The target is prefoldin subunit beta from a Candidatus Pacearchaeota archaeon.

Target sequence: MDAASRQKIQDLQVLEQNLQNLLIQRQNLQADLNETTNALEEVNKTSDTIYKMVGSIMIVVDKKITLDELEEKKKLIELHSNSIAKQESLIESRAKELQQELKELLENKSTSSSK

Starting minibinder sequence: MSKVKEKIREALSELASKNGAFRVVAFDAEVYETKKGYYIFVNLILELKSGSIVVLEIEAPKKDEDEALEKALEKLRENLEKFINQ

Structure prediction before any mutation:
Amino acid sequence: MDAASRQKIQDLQVLEQNLQNLLIQRQNLQADLNETTNALEEVNKTSDTIYKMVGSIMIVVDKKITLDELEEKKKLIELHSNSIAKQESLIESRAKELQQELKELLENKSTSSSK
Amino acid sequence: MSKVKEKIREALSELASKNGAFRVVAFDAEVYETKKGYYIFVNLILELKSGSIVVLEIEAPKKDEDEALEKALEKLRENLEKFINQ
């Protein structure tokens, strides 16, 4: 196997590792989204005083401010998930390019050998 | 292409040509507006001089879009300098 083909195989391996890392990040973001969504539901339901832990101290916070903060956090999680999807798309496109280039190299090598 | 994406492309072209340490294989840049500000995400695939592939994401949040762009450009330069100096 020549050096050009070996480099493309190595690049494909790096891209696959990055896709696996992005899967982990997506799973973490889904957990954060679930937690934030649950918090939004609980804060919406309560008429009781809402407390926020700041370091080791509990402080009283306003319901509307807390809902606004949680909604913004949820939006940021969704935006970050969109960014991960874009990264996955870029990686998949590059992987397809490398696979086609490798295929052409192997076809050219095979054609030369047969003839 | 958005004003933000074009500014990011220009910065990447400048950085890539300046040192020759890498080329940009692919990128995307998106700007999002929320109630509390602007968020810019830049996603990159680079090929280093060694032939190695690097995948990078940059996030830049600010209240103002121009400030978010400047922060994204700052982070971009900082991250790419790290690869250049390796």

All structures and binding effects here are computed, and none has been measured.

The starting design is the first template, the running best against which a round is judged. Its I53, on strand 3, rests against the target's D11 and V14. How does the replacement I53L change predicted affinity?

Predicted affinity rises, and I53L enters the template. Leucine keeps the contact with D11 and trades V14 for the target's L15. Branching farther from the backbone, it may fit this hydrophobic patch more comfortably.

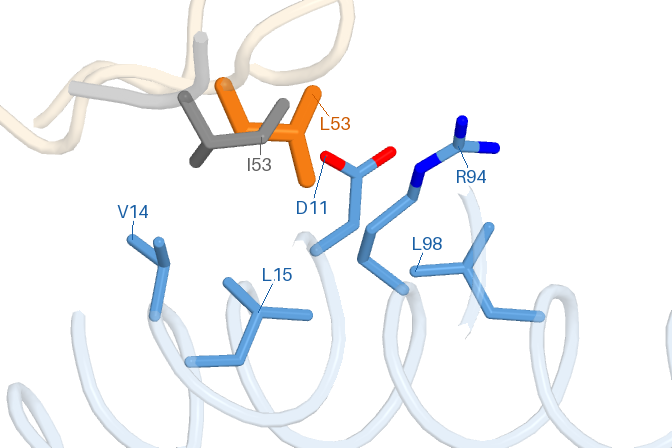
I53L beside target D11, V14 and L15, with the old side chain gray, the new one orange and target residues blue. Each close-up shows one of several predicted models, with close polar atoms joined by dashes; the text goes by what most predictions agree on, which may be fewer bonds.

Binder F27 grazes target L90, Y39 hydrogen-bonds to E72 and lies against L76, V55 meets N18 and Q87, and E59 brushes H80. Would I regret ordering F27W+Y39F+V55Q+E59L?

Probably; predicted binding is far worse, and the template stays. No reliable pose emerges, so new contacts cannot be read. Losing the tyrosine hydroxyl or crowding position 55 could contribute, but neither is tested separately.

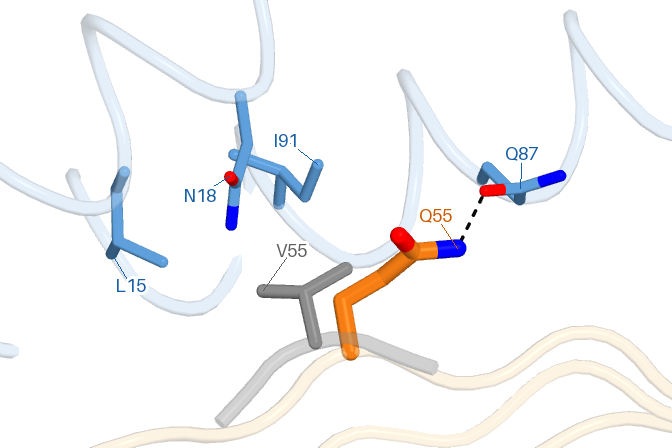
V55Q with target L15, N18, Q87 and I91.

Binder V55 sits on strand 3, against target N18 and Q87. Should I worry that V55N alone might wreck binding?

Yes, binding is predicted to worsen greatly, and valine stays. Asparagine meets target N18 and I91. Binder K35 gains a salt bridge to target D68 and N43 a hydrogen bond to Q87, but backbone-mediated bonds to target Q7, S83 and Q87 disappear. A polar group here probably buries poorly, and asparagine supports a strand less well than valine.

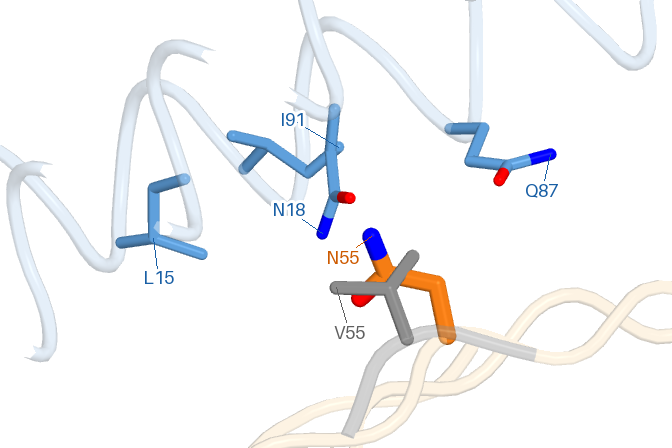
V55N with target L15, N18, Q87 and I91.

Binder F27 only skims target L90, while the backbone of L56 hydrogen-bonds to target Q87. Is F27H+L56R expected to bind better or worse than the template?

Better; predicted binding improves, and both replacements are kept. H27 still skims L90, R56 has only a glancing contact with Q87, and binder I45 now reaches target R94. These contacts explain little, and neither replacement can be credited alone.

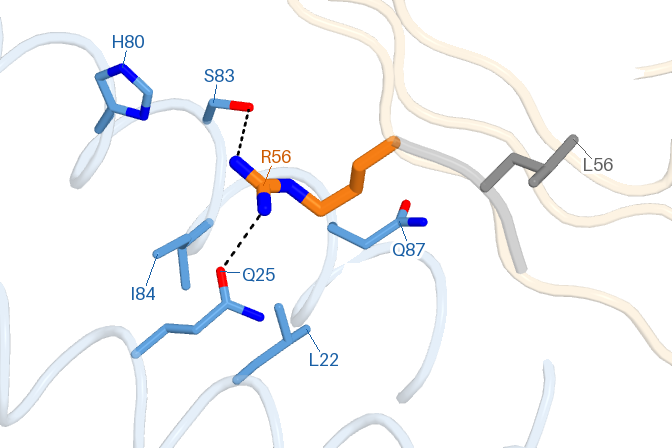
L56R with target L22, Q25, H80 and Q87.

On strand 1, binder D28 lightly touches target K86 and L90. What does D28S do to predicted affinity?

It holds steady, so the template is unchanged. Serine makes the same faint contacts, binder R56 gains a backbone bond to target Q87, and I45 leaves R94. The acid apparently contributes little, despite the nearby lysine.

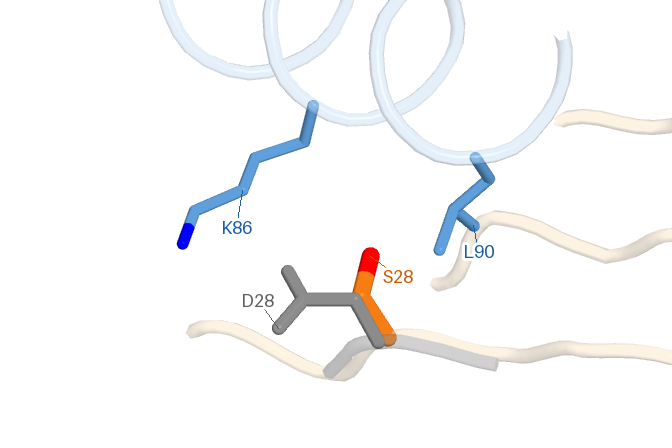
D28S with target K86 and L90.

Binder L44, on strand 2, has no lasting contact with the target in this template. Is L44N an order I would regret?

Probably; modelled binding gets worse, and leucine stays. Asparagine makes no lasting contact either. Side chains alternate faces along a strand, and binder positions 43 and 45 face the target, so L44 may support the binder's own core, where a polar amide would fit poorly.

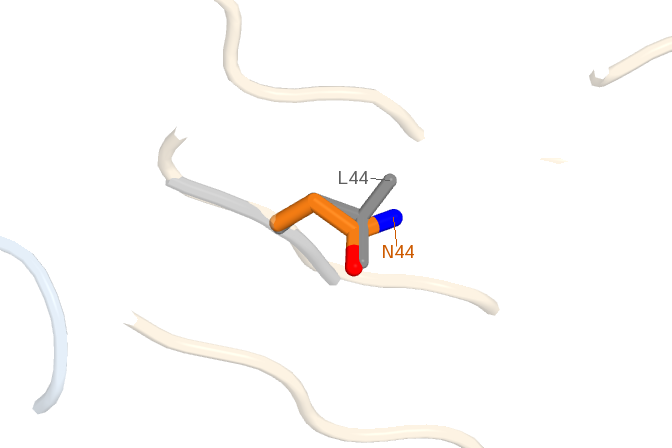
L44N, with no target residue close enough to draw.

Binder R23, on strand 1, places its positive charge near target R94. Is there reason to fear R23A?

No, it seems to leave predicted binding alone, and it is not adopted. Alanine has no stable target contact. Removing the like charge brings no benefit, perhaps because flexible, solvated arginines repel each other only weakly.

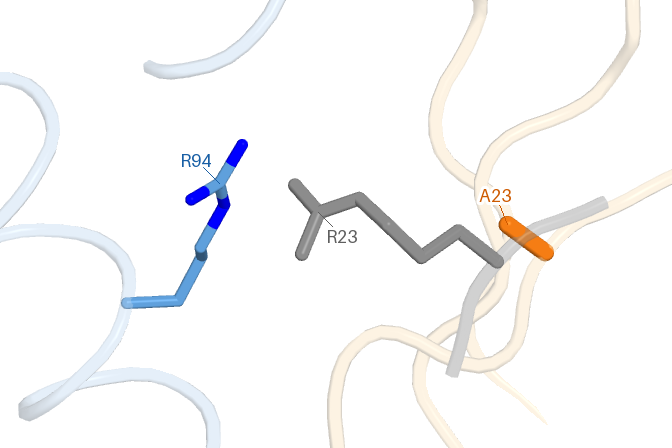
R23A with target R94.

On strand 2, binder F41 covers target L79, H80 and S83, and I45 covers L90, I91 and R94. I am considering F41Y+I45L: how does it compare with the template?

Predicted binding drops sharply, and neither replacement is kept. Y41 loses H80, while L45 loses L90 and I91. The added hydroxyl, the altered branching or both may spoil a close fit along the target helix.

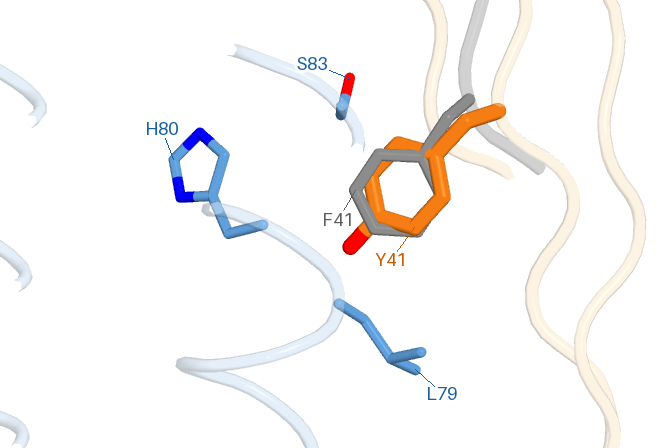
F41Y with target L79, H80 and S83.

Binder F41 spans target L79, H80 and S83, whereas E47, farther along strand 2, has no persistent partner. How does predicted affinity respond to F41L+E47R?

It falls, and the template stands. L41 retains only S83. R47 forms a salt bridge with target D11 but also approaches the like charge of R94. Lost aromatic packing could outweigh the new bridge, although the two effects are not separated.

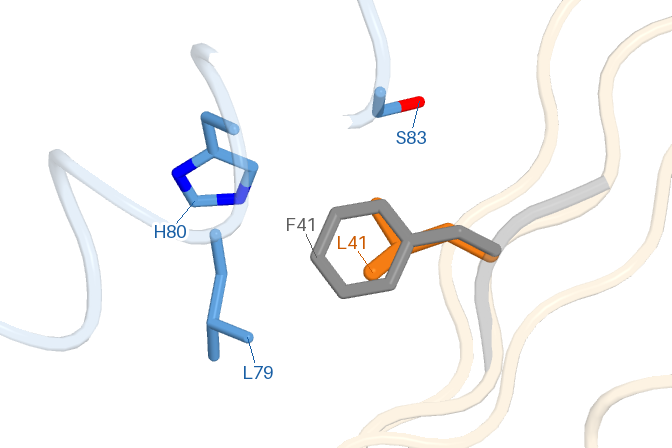
F41L with target L79, H80 and S83.

In the loop between strands 1 and 2, binder K35 forms a salt bridge with target D68. Would I be sorry to have ordered K35F?

Not really; computed binding is about the same, and lysine stays. Phenylalanine lies against target E72 instead. The salt bridge may be too exposed to matter much, or the new packing may compensate for it.

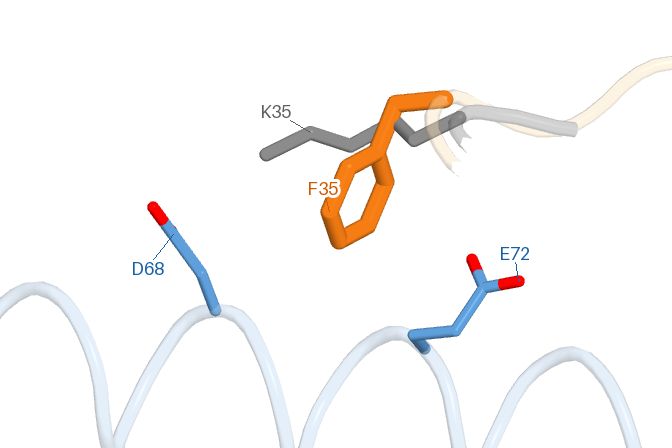
K35F with target D68 and E72.

Binder E57, on strand 3, has no consistent target contact in this template. Should E57Q worry me?

No, it is predicted to enhance binding, and it joins the template. Q57 settles against target Q87, and binder R56 recovers its backbone bond to that residue, while I45 leaves R94. A neutral amide is probably easier than a carboxylate to bring against this uncharged surface.

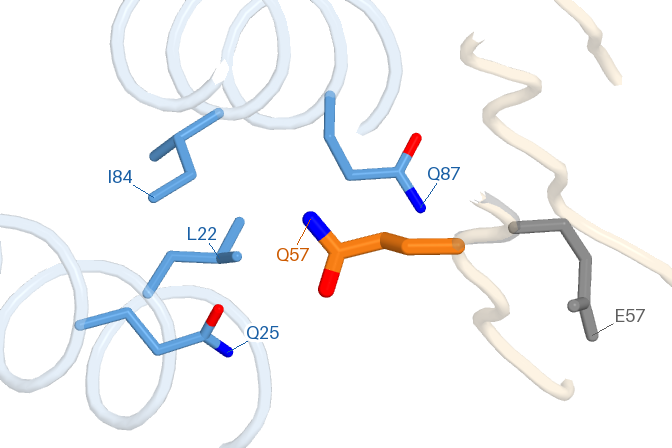
E57Q with target L22, Q25, I84 and Q87.

Binder K35 now only brushes target E72, and S52 grazes Q7 and D11. If I order K35R+S52P, should I expect better or worse binding?

Neither; the prediction is about the same, and the pair is left out. R35 packs against target E72 and bonds to it through the backbone, while P52 meets D11, V14 and L15. Elsewhere, binder N43 loses a hydrogen bond to target S83 and Y39 leaves L79, so gains and losses may cancel.

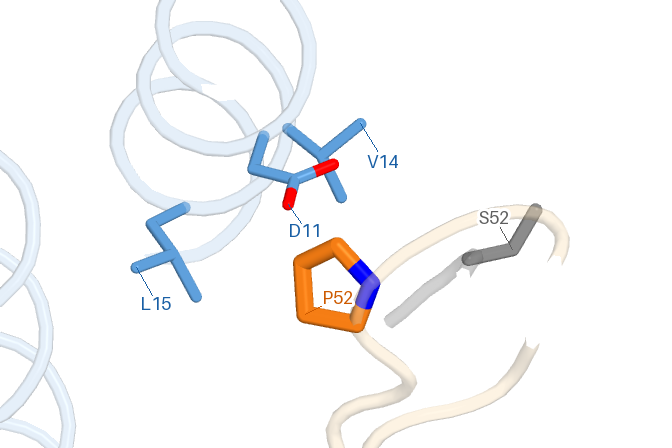
S52P with target D11, V14 and L15, the old binder overlaid on the new pose.

Binder R9, on helix 1, makes no steady target contact, and T34, on strand 1, hydrogen-bonds to target E72. What happens to predicted affinity with R9S+T34I?

It barely moves, and the template remains. S9 finds no partner, while I34 gives up the hydrogen bond and rests against target K75 and L76. Nonpolar contact may be standing in for the polar one.

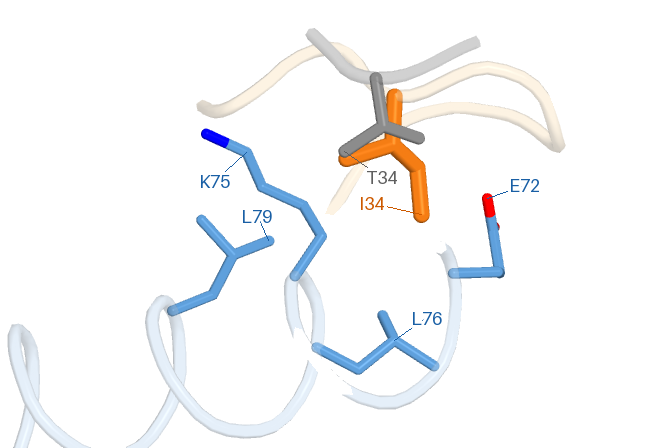
T34I with target E72, K75, L76 and L79.

Binder F41 covers target L79, H80 and S83; N43 hydrogen-bonds to S83 and touches Q87; I45 meets L90 and I91; and V55 meets N18 and Q87. Would I regret F41Y+N43L+I45V+V55T?

Probably; predicted binding is much worse, with no trustworthy pose, and nothing is kept. Leucine cannot make asparagine's side-chain hydrogen bonds, valine shortens position 45, and hydroxyls enter formerly nonpolar positions 41 and 55. Any of these could contribute.

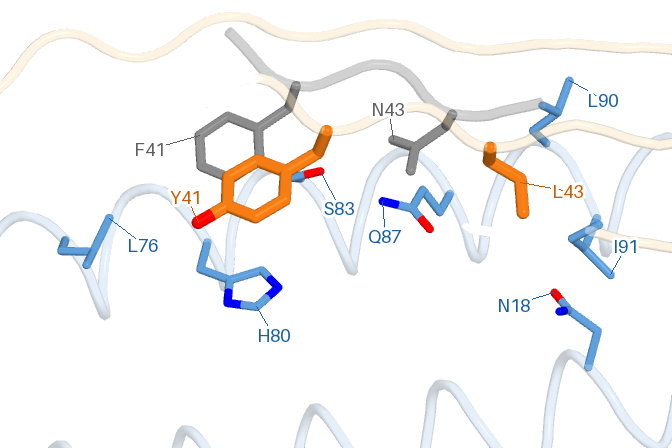
N43L and F41Y with target H80, S83, Q87 and L90.

Binder T34 still hydrogen-bonds to target E72. Need I worry about T34I by itself?

No, modelled binding is essentially unaffected, and threonine stays. Isoleucine leans on target L76. This supports the idea that the position accepts either a hydrogen bond or hydrophobic packing.

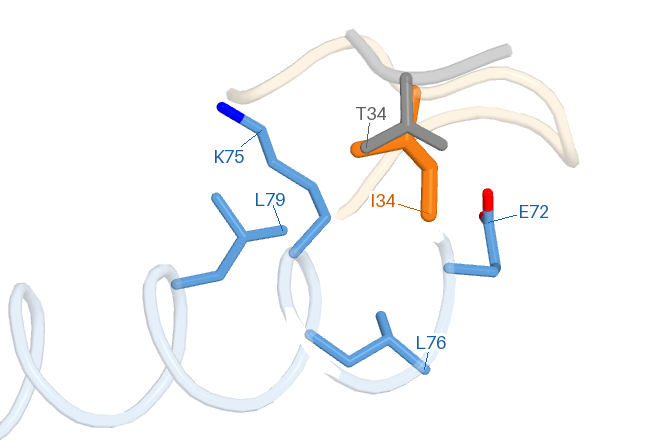
T34I with target E72, K75, L76 and L79.

Binder A26 touches target L90, K36 touches E72, F41 spans L79, H80 and S83, and I45 meets L90 and I91. Would A26R+K36N+F41L+I45F bind better or worse than the template?

Far worse, by prediction, so the template is retained. The pose is too uncertain to assign contacts. Larger side chains at 26 and 45 might crowd target L90 while the smaller one at 41 leaves a gap, but no single cause is established.

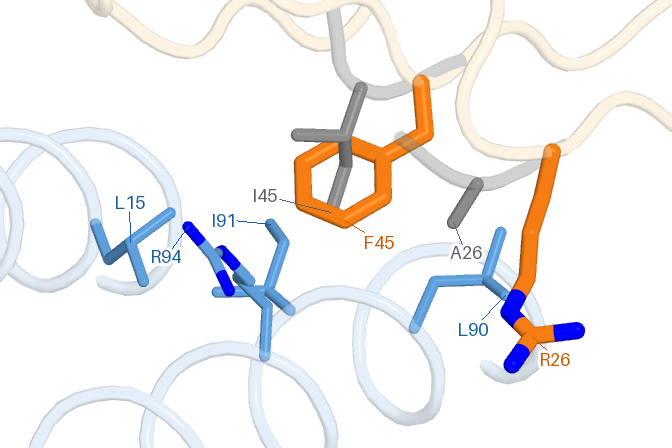
I45F and A26R with target L15, L90, I91 and R94.

Binder E30, on strand 1, lies along target K86 and forms a salt bridge with it. Describe the effect of E30D on predicted affinity.

There is little change, and glutamate stays. The shorter aspartate keeps the bridge but loses the packing, and binder Y32 gains a hydrogen bond to K86. The flexible lysine can probably reach either acid.

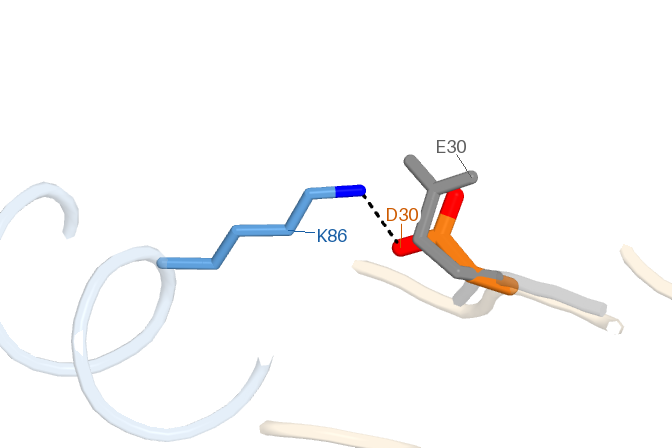
E30D with target K86.

Binder Y32, Y39 and F41 all touch target L79, with Y39 also on L76 and F41 on H80 and S83. The backbone of binder R56 bonds to target Q87. Is Y32R+Y39W+F41L+R56Y a purchase I would regret?

Probably; computed binding falls steeply, no dependable pose is found, and the template stays. Reshaping the whole aromatic cluster around L79 may disrupt its fit, though R56Y could also matter.

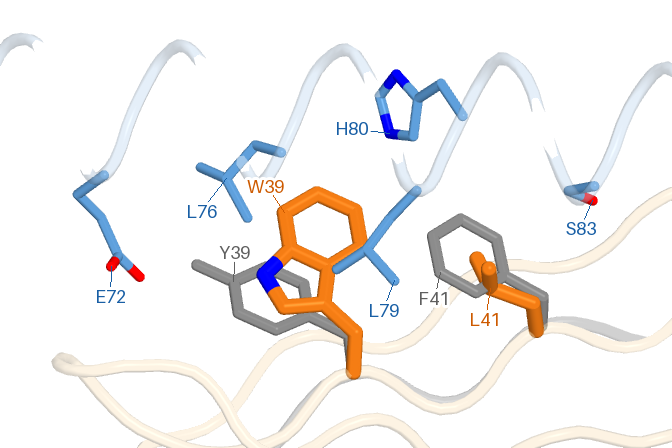
Y39W and F41L with target L76, L79, H80 and S83.

Binder E6, on helix 1, has no lasting target contact, while D28 now rests on target K86, Y32 on L79, and Y39 on L76 and L79. Should I worry about E6R+D28S+Y32H+Y39I?

No, binding is predicted to improve, and this becomes the template. R6 has no steady partner, S28 keeps K86, H32 keeps L79, and I39 keeps only L76. The backbones of binder K35 and K36 now bond to target E72, and K36 reaches D68. Smaller side chains at 32 and 39 may let this loop settle closer. D28S alone was neutral on an earlier template, but no replacement can be singled out for credit.

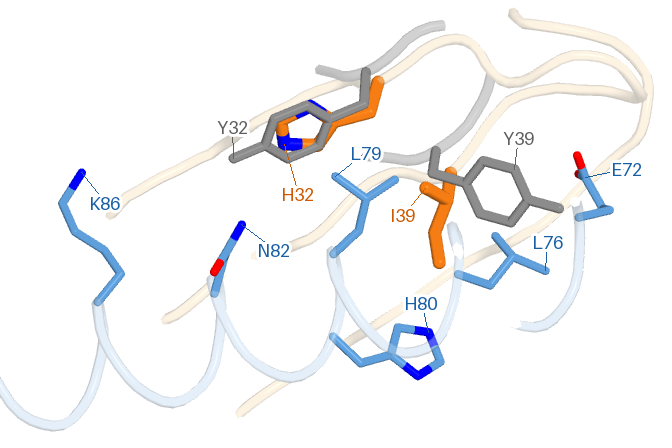
Y39I and Y32H with target E72, L76, L79 and K86.

This design is the best overall, with a confidently modelled interface and predicted binding far better than the start. It carries E6R+F27H+D28S+Y32H+Y39I+I53L+L56R+E57Q.

Final sequence: MSKVKRKIREALSELASKNGAFRVVAHSAEVHETKKGYIIFVNLILELKSGSLVVRQIEAPKKDEDEALEKALEKLRENLEKFINQ

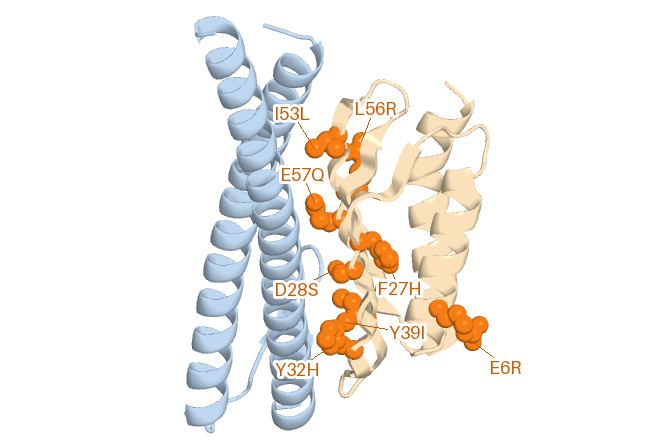
The final complex, with the target pale blue, the binder pale orange and side chains that differ from the start as orange spheres.

The predictions favor a binder sheet laid across the target's helices, with closely fitted central side chains. Phenylalanine at binder position 41 covers target L79, H80 and S83; asparagine at 43 hydrogen-bonds to S83; isoleucine at 45 covers L90 and I91; and valine at 55 meets N18, Q87 and I91. Every variant altering these positions lowers predicted binding, although only V55N does so in isolation.

Nearby, the predictions prefer leucine at binder position 53, against target D11 and L15, and neutral glutamine at 57, against Q87. Histidine at 32 and isoleucine at 39 suit target L79 and L76 in the combination tested. Binder positions 23, 28, 30, 34 and 35 tolerate the replacements tried, and removing a like charge or adding a salt bridge is no guarantee of a predicted gain. The results argue against putting a polar side chain at 55, replacing the probably inward-facing leucine at 44 with a polar residue, or reshaping several central contacts at once.